What makes a minibinder better against the HipA N-terminal subdomain 1 protein?

The target is a HipA N-terminal subdomain 1 domain-containing protein, and the binder is an 81-residue minibinder.

Target sequence: MRKAAVYSNQMLAGHLTENDDNTFTFVYDKEYLVSPGSDAISLTLPLRTEPYQNDTLFPFFFNMLSEGDNKAIQCRRLKIDENDFFGLLLATAGIDTIGAITVTKTT

Starting binder: GLRRRLVRIMRKFAEEHGYKNVRITARPFPPGYLKLVMRDENGKPIFKGLWDLNEDQLIEPMADPKNEPDLKELAKLLREQ

A model of the two together, with the target as the first chain:
């Protein structure tokens, strides 16, 4: 099990978990949900208290990753399996210059 | 096909909205999706999106906040193709 903190404009928005069965859970932070002006991180992940479950990494987070030759170069340099999308997300999504969302490892 | 059609729409949009010297790609990533990216002349992404090949629709469009109005229009054009 690996877990990441997801930030929106440097405010903790929620947590993304890679479960031991390789499924994924995303849950919004309770304080984020009640904060004025908080927006959903994705149109496919509306604000709610219940966790989201998916058999694969949620599309929003896939969209944050590099692709093609850029991804291959990153994976080689970082020594990350090209199929380890969660690991690649943790290694690269703290510096995404498009959008307001970042992802950092919690443990 | 679809890949060429999506790229054509993005290129025409860039020309019409003054985005110069852009590079546009449509690549299969992850499986089941076609990732659309428009980059500026320095290689920096200015638009991203995922096309769901099973649902045949655009999901997860992304841009810097300054480009958000243009992103909404581009997303509409891509969805209407």
């Amino acid at each position: 099990m690996r877990k990441a903190a997801v930030y929106s404009n440097q405010m903790l928005a929620g947590h993304l978990t890679e479960n031991d069965d390789n499924t994924f859970t995303f849950v919004y932070d309770k304080e984020y949900l009640v904060s004025p002006g908080s927006d959903a991180i994705s149109l496919t992940l509306p604000l709610r208290t219940e966790p989201y479950q998916n058999d694969t990494l949620f599309p929003f987070f896939f969209n944050m990753l590099s692709e093609g030759d850029n991804k291959a170069i990153q994976c080689r340099r970082l020594k990350i399996d090209e199929n380890d999308f969660f690991g690649l997300l943790l290694a690269t999504a703290g510096i995404d210059t498009i959008g307001a969302i970042t992802v950092t490892k919690t443990t | 096909g679809l890949r060429r059609r999506l790229v054509r729409i993005m290129r025409k949009f860039a020309e019409e909205h003054g985005y110069k010297n852009v590079r546009i790609t449509a690549r299969p990533f992850p499986p089941g999706y076609l990732k659309l990216v428009m980059r500026d002349e320095n290689g920096k992404p200015i638009f991203k999106g995922l096309w769901d090949l099973n649902e045949d629709q655009l999901i997860e469009p992304m841009a810097d906040p300054k480009n958000e109005p243009d992103l909404k229009e581009l997303a509409k054009l891509l969805r209407e193709q």

Every structure and every binding result below was computed; none was measured.

Step 1 tried L50→A and M62→L on the starting design. Predicted affinity fell, so the start remained the incumbent. In the start, the binder's L50 (strand 3) sat against the target's P59 and N63, while its M62 (strand 4) covered F60, N63 and I98. The model could not place the variant with confidence, so its new contacts are unknown. A is much smaller than L, which may have cost greasy contact at position 50, but the two edits were not separated.

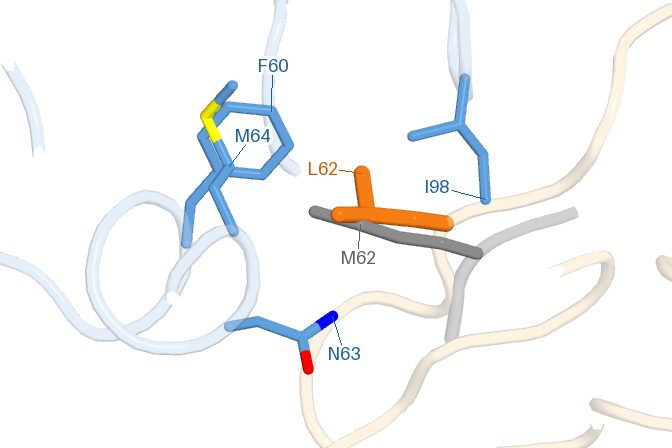
The M62→L edit, old side chain in gray and new one in orange, with the target's F60, N63, M64 and I98 in blue. These views use one predicted model apiece and draw its polar contacts as dashes; the discussion ignores those that don't recur across predictions.

Step 2 paired P61→E with M62→I, both in strand 4. This variant ranked higher in predicted affinity and became the incumbent. The binder's P61 had no lasting contact with the target, and E61 only grazed N63. I62 kept M62's contacts with F60, N63 and I98 and added M64. Elsewhere, the backbone of the binder's K48 gained an H-bond to N63, while that of E60 lost one. I62 probably helped by keeping a greasy side chain on a largely greasy patch, though E61 may have contributed.

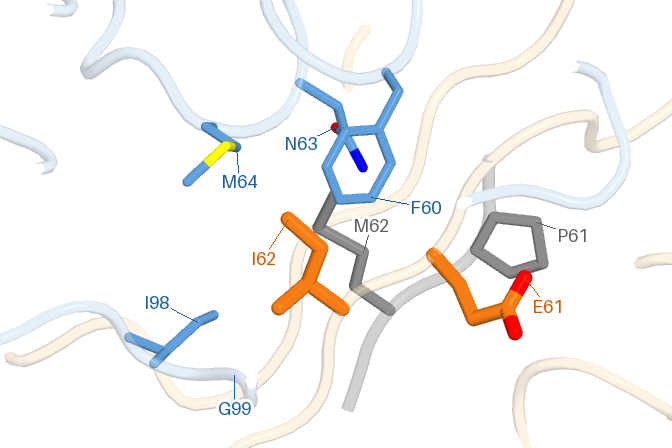
M62→I and P61→E, shown with the target's F60, N63, M64, I98 and G99.

Step 3 changed two strand 3 residues, F47→V and K48→E. The result was a large predicted loss, and the incumbent stayed. The binder's F47 had only brushed the target's I98. K48 did more: it lay against N63 and I98, its backbone H-bonded to N63, and its side chain H-bonded to the backbone of M64. No trustworthy pose came back for the variant. Swapping a positive charge for a negative one at 48 is the likelier problem, but F47→V came along with it.

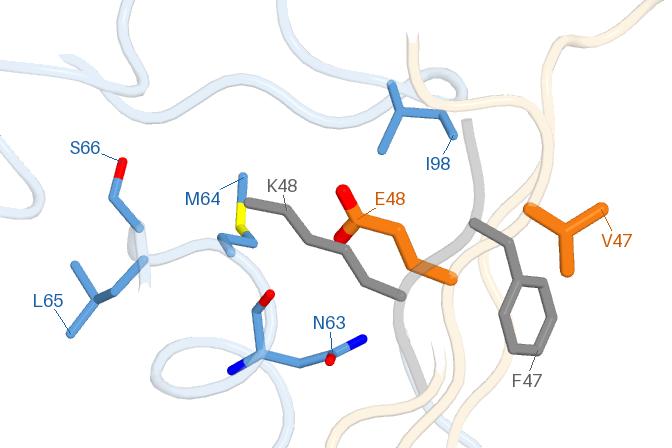
K48→E and F47→V, with the target's N63, M64, L65, S66 and I98.

Step 4 tested P30→L in a loop and Y33→K in strand 2. Predicted affinity dropped sharply, leaving the incumbent in place. The binder's P30 had rested on the target's F62, and Y33 had lightly touched P59; neither replacement could be placed reliably. K33 put a charge where an aromatic ring had met a greasy residue, which may have hurt, but the share due to each edit is unknown.

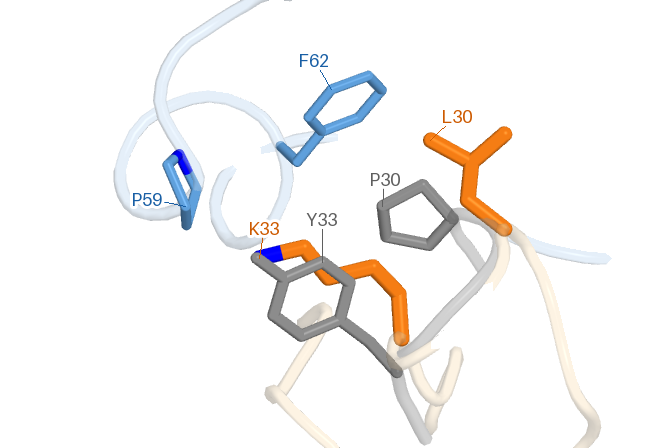
P30→L and Y33→K, laid onto the earlier design's pose, with the target's P59 and F62.

Step 5 combined E60→D and E61→W, neighbors in strand 4. It ranked far lower in predicted affinity and was dropped. In the incumbent, the side chain of the binder's E60 H-bonded to the target's S42 and T44 and lay against P59, F60 and N63, whereas E61 barely met N63. The variant had no dependable pose. D keeps the negative charge but is shorter, so it may not have reached the same partners; the bulky W61 could equally be to blame.

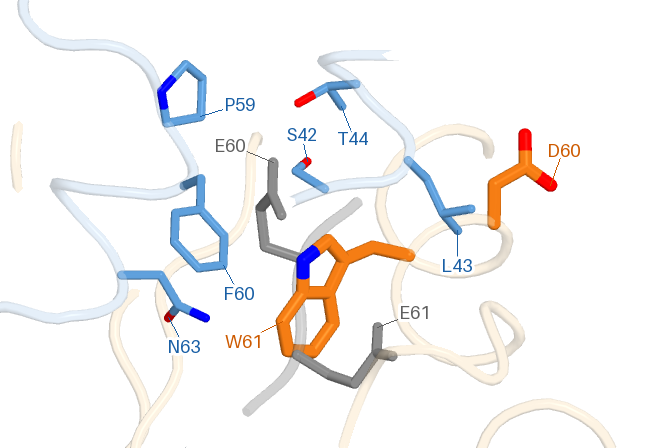
E60→D and E61→W, laid onto the earlier design's pose, with the target's S42, L43, T44, P59, F60 and N63.

Step 6 brought E60→Y together with R79→I, the latter in helix 2. Again there was a large predicted loss, and the incumbent held. The binder's R79 had made only slight contact with the target's L43, so E60, with its H-bonds to S42 and T44, had more to lose. Y has no negative charge to offer there, a plausible cause, although the pair was never split and the pose was not confident.

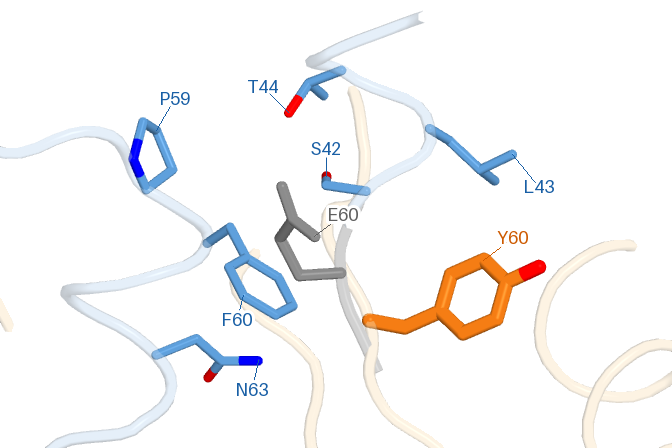
E60→Y, with the target's S42, L43, T44, P59, F60 and N63.

Step 7 made a single edit, E60→Q. Predicted affinity decreased, plainly but not drastically, and the incumbent was kept. This time the contacts could be compared. The binder's Q60 still H-bonded to the target's S42 and still lay against F60 and N63, but it lost the H-bond to T44 and the contact with P59. Q is nearly the same size as E without the charge, so the charge itself probably matters here.

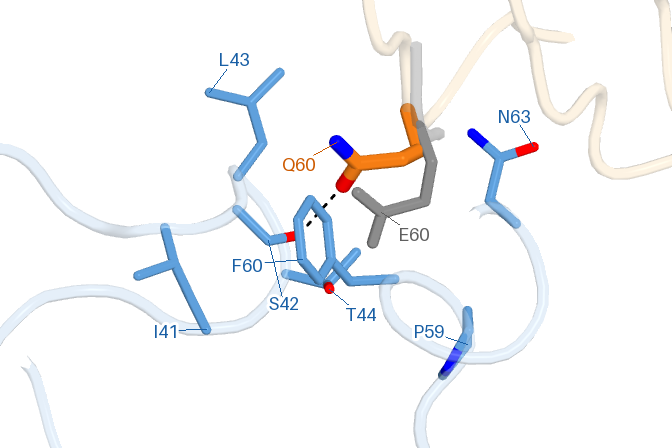
E60→Q, with the target's I41, S42, L43, T44, P59, F60 and N63.

Step 8 was also a single edit, I62→L. It brought a large predicted loss and was not carried forward. The binder's I62 had been in contact with the target's F60, N63, M64 and I98, and with L62 the model no longer found a pose it trusted. I and L match in size and greasiness, so those properties cannot explain the drop. Side-chain shape is a possible reason, but the contacts do not show it.

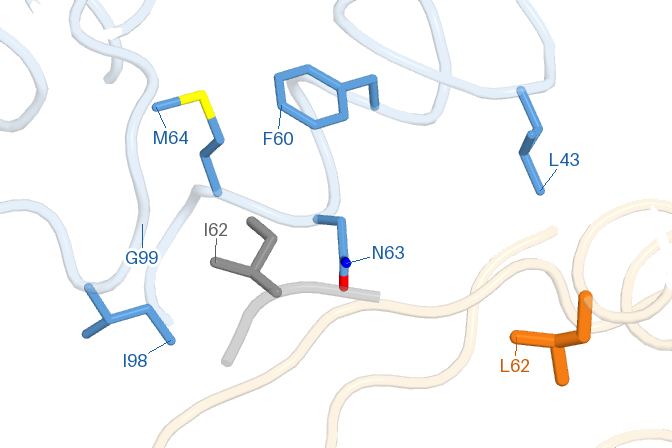
I62→L, laid onto the earlier design's pose, with the target's L43, F60, N63, M64, I98 and G99.

Step 9 made three edits, Y33→R, K35→R and E61→F. The variant ranked far lower in predicted affinity, so the incumbent was unchanged. The binder's K35, in strand 2, had formed a salt bridge with the target's E67, H-bonded through its side chain to the backbone of N63 and L65, and lain against N63 and E67. Y33 and E61 had made only light contact, with P59 and N63 respectively. No confident pose emerged. R35 kept the positive charge, so charge loss at 35 cannot be the reason; a charge at 33, beside P59, may be.

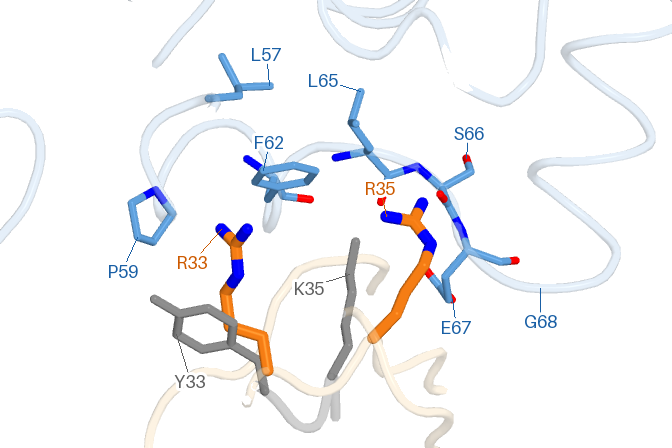
K35→R and Y33→R, laid onto the earlier design's pose, with the target's L57, P59, F62, L65, S66, E67 and G68.

Step 10 placed G49→R in strand 3. On its own, this edit caused a steep predicted fall, and the incumbent stood. The binder's G49 had just touched the target's N63, and the variant's placement was unreliable. R adds a long, charged side chain where there had been none, and the charge may have been poorly tolerated.

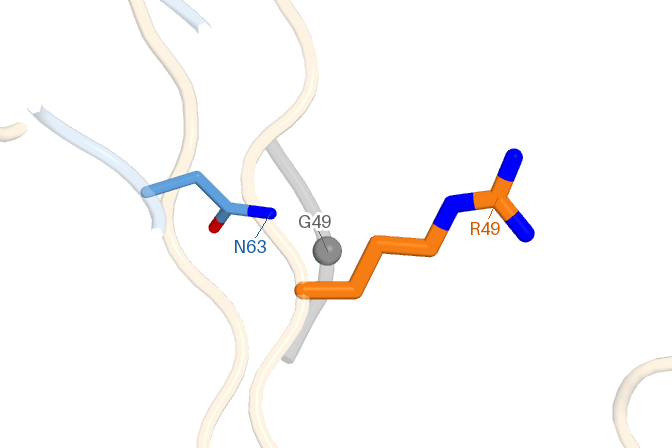
G49→R, laid onto the earlier design's pose, with the target's N63.

Step 11 returned to position 60 with E60→G alone. Predicted affinity fell far below the incumbent's, and the edit was discarded. G has no side chain, so it could not supply the H-bonds to the target's S42 and T44 or the side-chain contact with P59, F60 and N63. That likely explains the loss, though the model gave no firm pose to confirm it.

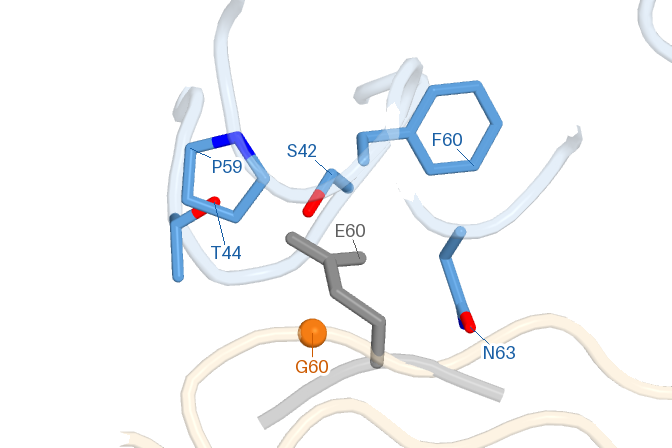
E60→G, with the target's S42, T44, P59, F60 and N63.

Step 12 changed D56→N in strand 4. It gave a predicted gain and became the new incumbent. Neither D56 nor N56 had a lasting contact with the target. Elsewhere, the binder's P45 settled against the target's I98, and the side chain of E60 gained an H-bond to the backbone of F60. The edit removed a negative charge, but the contacts do not reveal how that led to the gain.

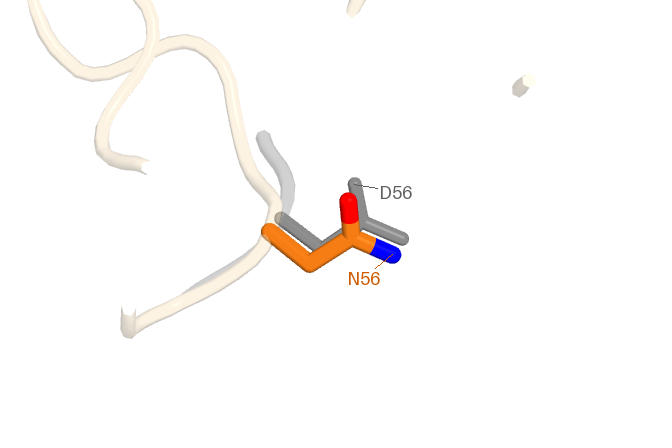
D56→N, with no target residue close enough to be drawn.

Step 13 tried F47→H and L50→G, both in strand 3. A large predicted loss followed, and the incumbent remained. The binder's F47 had grazed the target's I98, while L50 had lain against P59 and N63. The variant had no confident pose. G50 removed a greasy side chain next to P59, which may have weakened the interface, but F47→H could also have contributed.

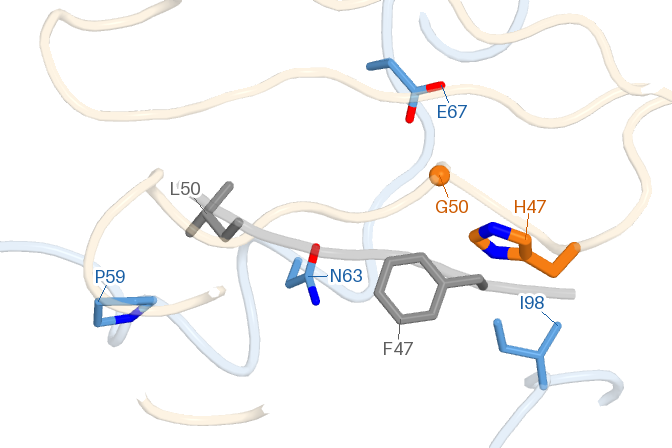
L50→G and F47→H, laid onto the earlier design's pose, with the target's P59, N63, E67 and I98.

Step 14 made three edits: K48→R, I62→Q and A63→P. The variant ranked far lower in predicted affinity and was rejected. The binder's R48 kept its backbone H-bond to the target's N63 and its contact with I98, but lost the side-chain H-bond to the backbone of M64 and the packing against N63. Q62 stayed on M64 and I98 but left F60 and N63. Position 63 still touched I98 and G99 only lightly. A polar Q on this greasy patch is a reasonable suspect, though not an isolated one.

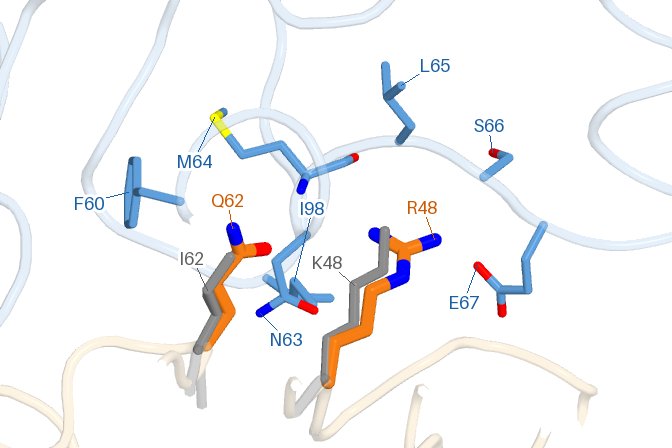
K48→R and I62→Q, with the target's F60, N63, M64, L65, S66, E67 and I98.

Step 15 combined P30→I, E60→Y and A63→P. Predicted affinity again decreased sharply, and the incumbent stayed. The binder's P30 had covered the target's F62, and E60 had held its H-bonds to S42, T44 and the backbone of F60; A63 had contributed little. No replacement was placed with confidence. Losing the negative charge at 60 probably hurt, but the three edits cannot be told apart.

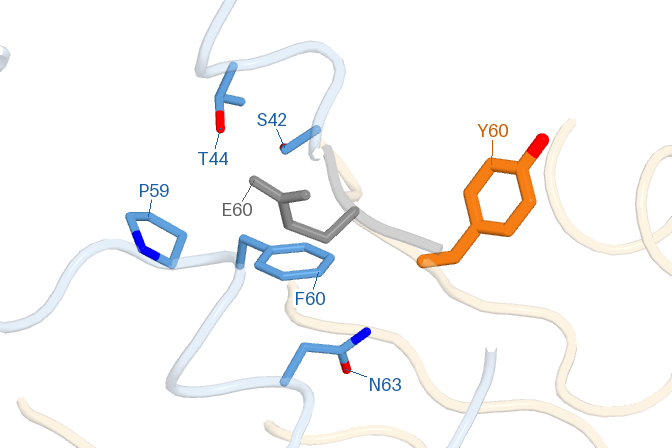
E60→Y, with the target's S42, T44, P59, F60 and N63.

Step 16 introduced G49→L and I59→L. Predicted affinity rose, and this variant became the incumbent. The binder's L49 touched the target's N63 as lightly as G49 had. L59, in strand 4, kept I59's contact with P59 and added T44, while the side chain of D64 gained an H-bond to the backbone of G99. The wider contact of L59 may account for part of the gain, but L49 cannot be ruled out.

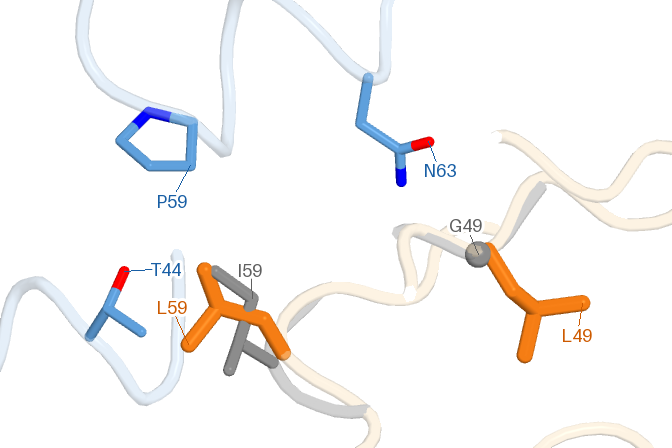
I59→L and G49→L, with the target's T44, P59 and N63.

Step 17 edited L34→I, K35→H and P45→A. It too ranked higher in predicted affinity and replaced the incumbent. The binder's H35 gave up K35's salt bridge with the target's E67 and its H-bond to the backbone of L65, but its side chain H-bonded to N63 at both backbone and side chain. Position 34 had no lasting contact before or after, and 45 still only brushed I98. V37 now lay against E67, and the backbone of L49 H-bonded to N63. The stronger focus of H35 on polar N63 may have outweighed the lost salt bridge, but the edits were not tested apart.

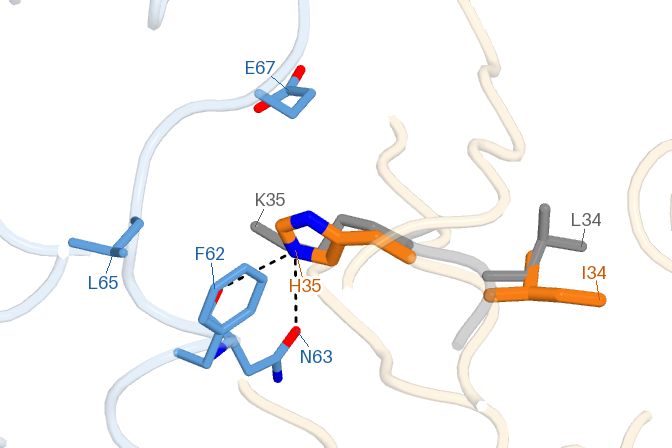
K35→H and L34→I, with the target's F62, N63, L65 and E67.

That last variant was the best design overall, with predicted affinity far above the start's. It carries L34→I, K35→H, P45→A, G49→L, D56→N, I59→L, P61→E and M62→I.

Best design: GLRRRLVRIMRKFAEEHGYKNVRITARPFPPGYIHLVMRDENGKAIFKLLWDLNENQLLEEIADPKNEPDLKELAKLLREQ

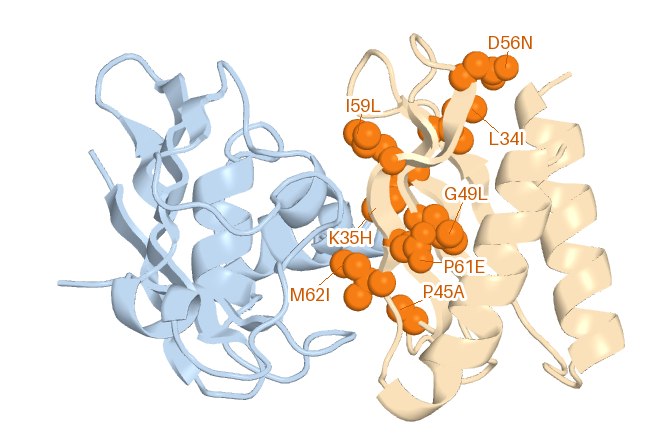
The whole final complex, target in pale blue and binder in pale orange, with the side chains that differ from the start as orange spheres.

What does this target want from a binder? The predictions favor a strand surface centered on the target's N63, with greasy contacts around it and a few well-placed polar ones. The clearest requirement is E at 60, facing S42 and T44: Q and G each lost on their own, and D and Y lost in combinations. At 62, I is favored over L, which failed alone; Q also lost, but in company. K at 48 is worth keeping, since E and R both appeared only in losing combinations. L at 50 suits P59 and N63, and the smaller A and G fared badly, again alongside other edits. L at 59 and H at 35 look useful, but each arrived with partners. Position 49 accepted L in a winning combination, whereas R alone did not work. P30 on F62 and Y33 near P59 are best left alone until tested singly. R39, never edited, keeps a salt bridge with E67. Above all, the predictions advise against removing the charge at 60, or putting a polar side chain on the patch under 62. Even residues without target contact deserve a look, as D56→N showed.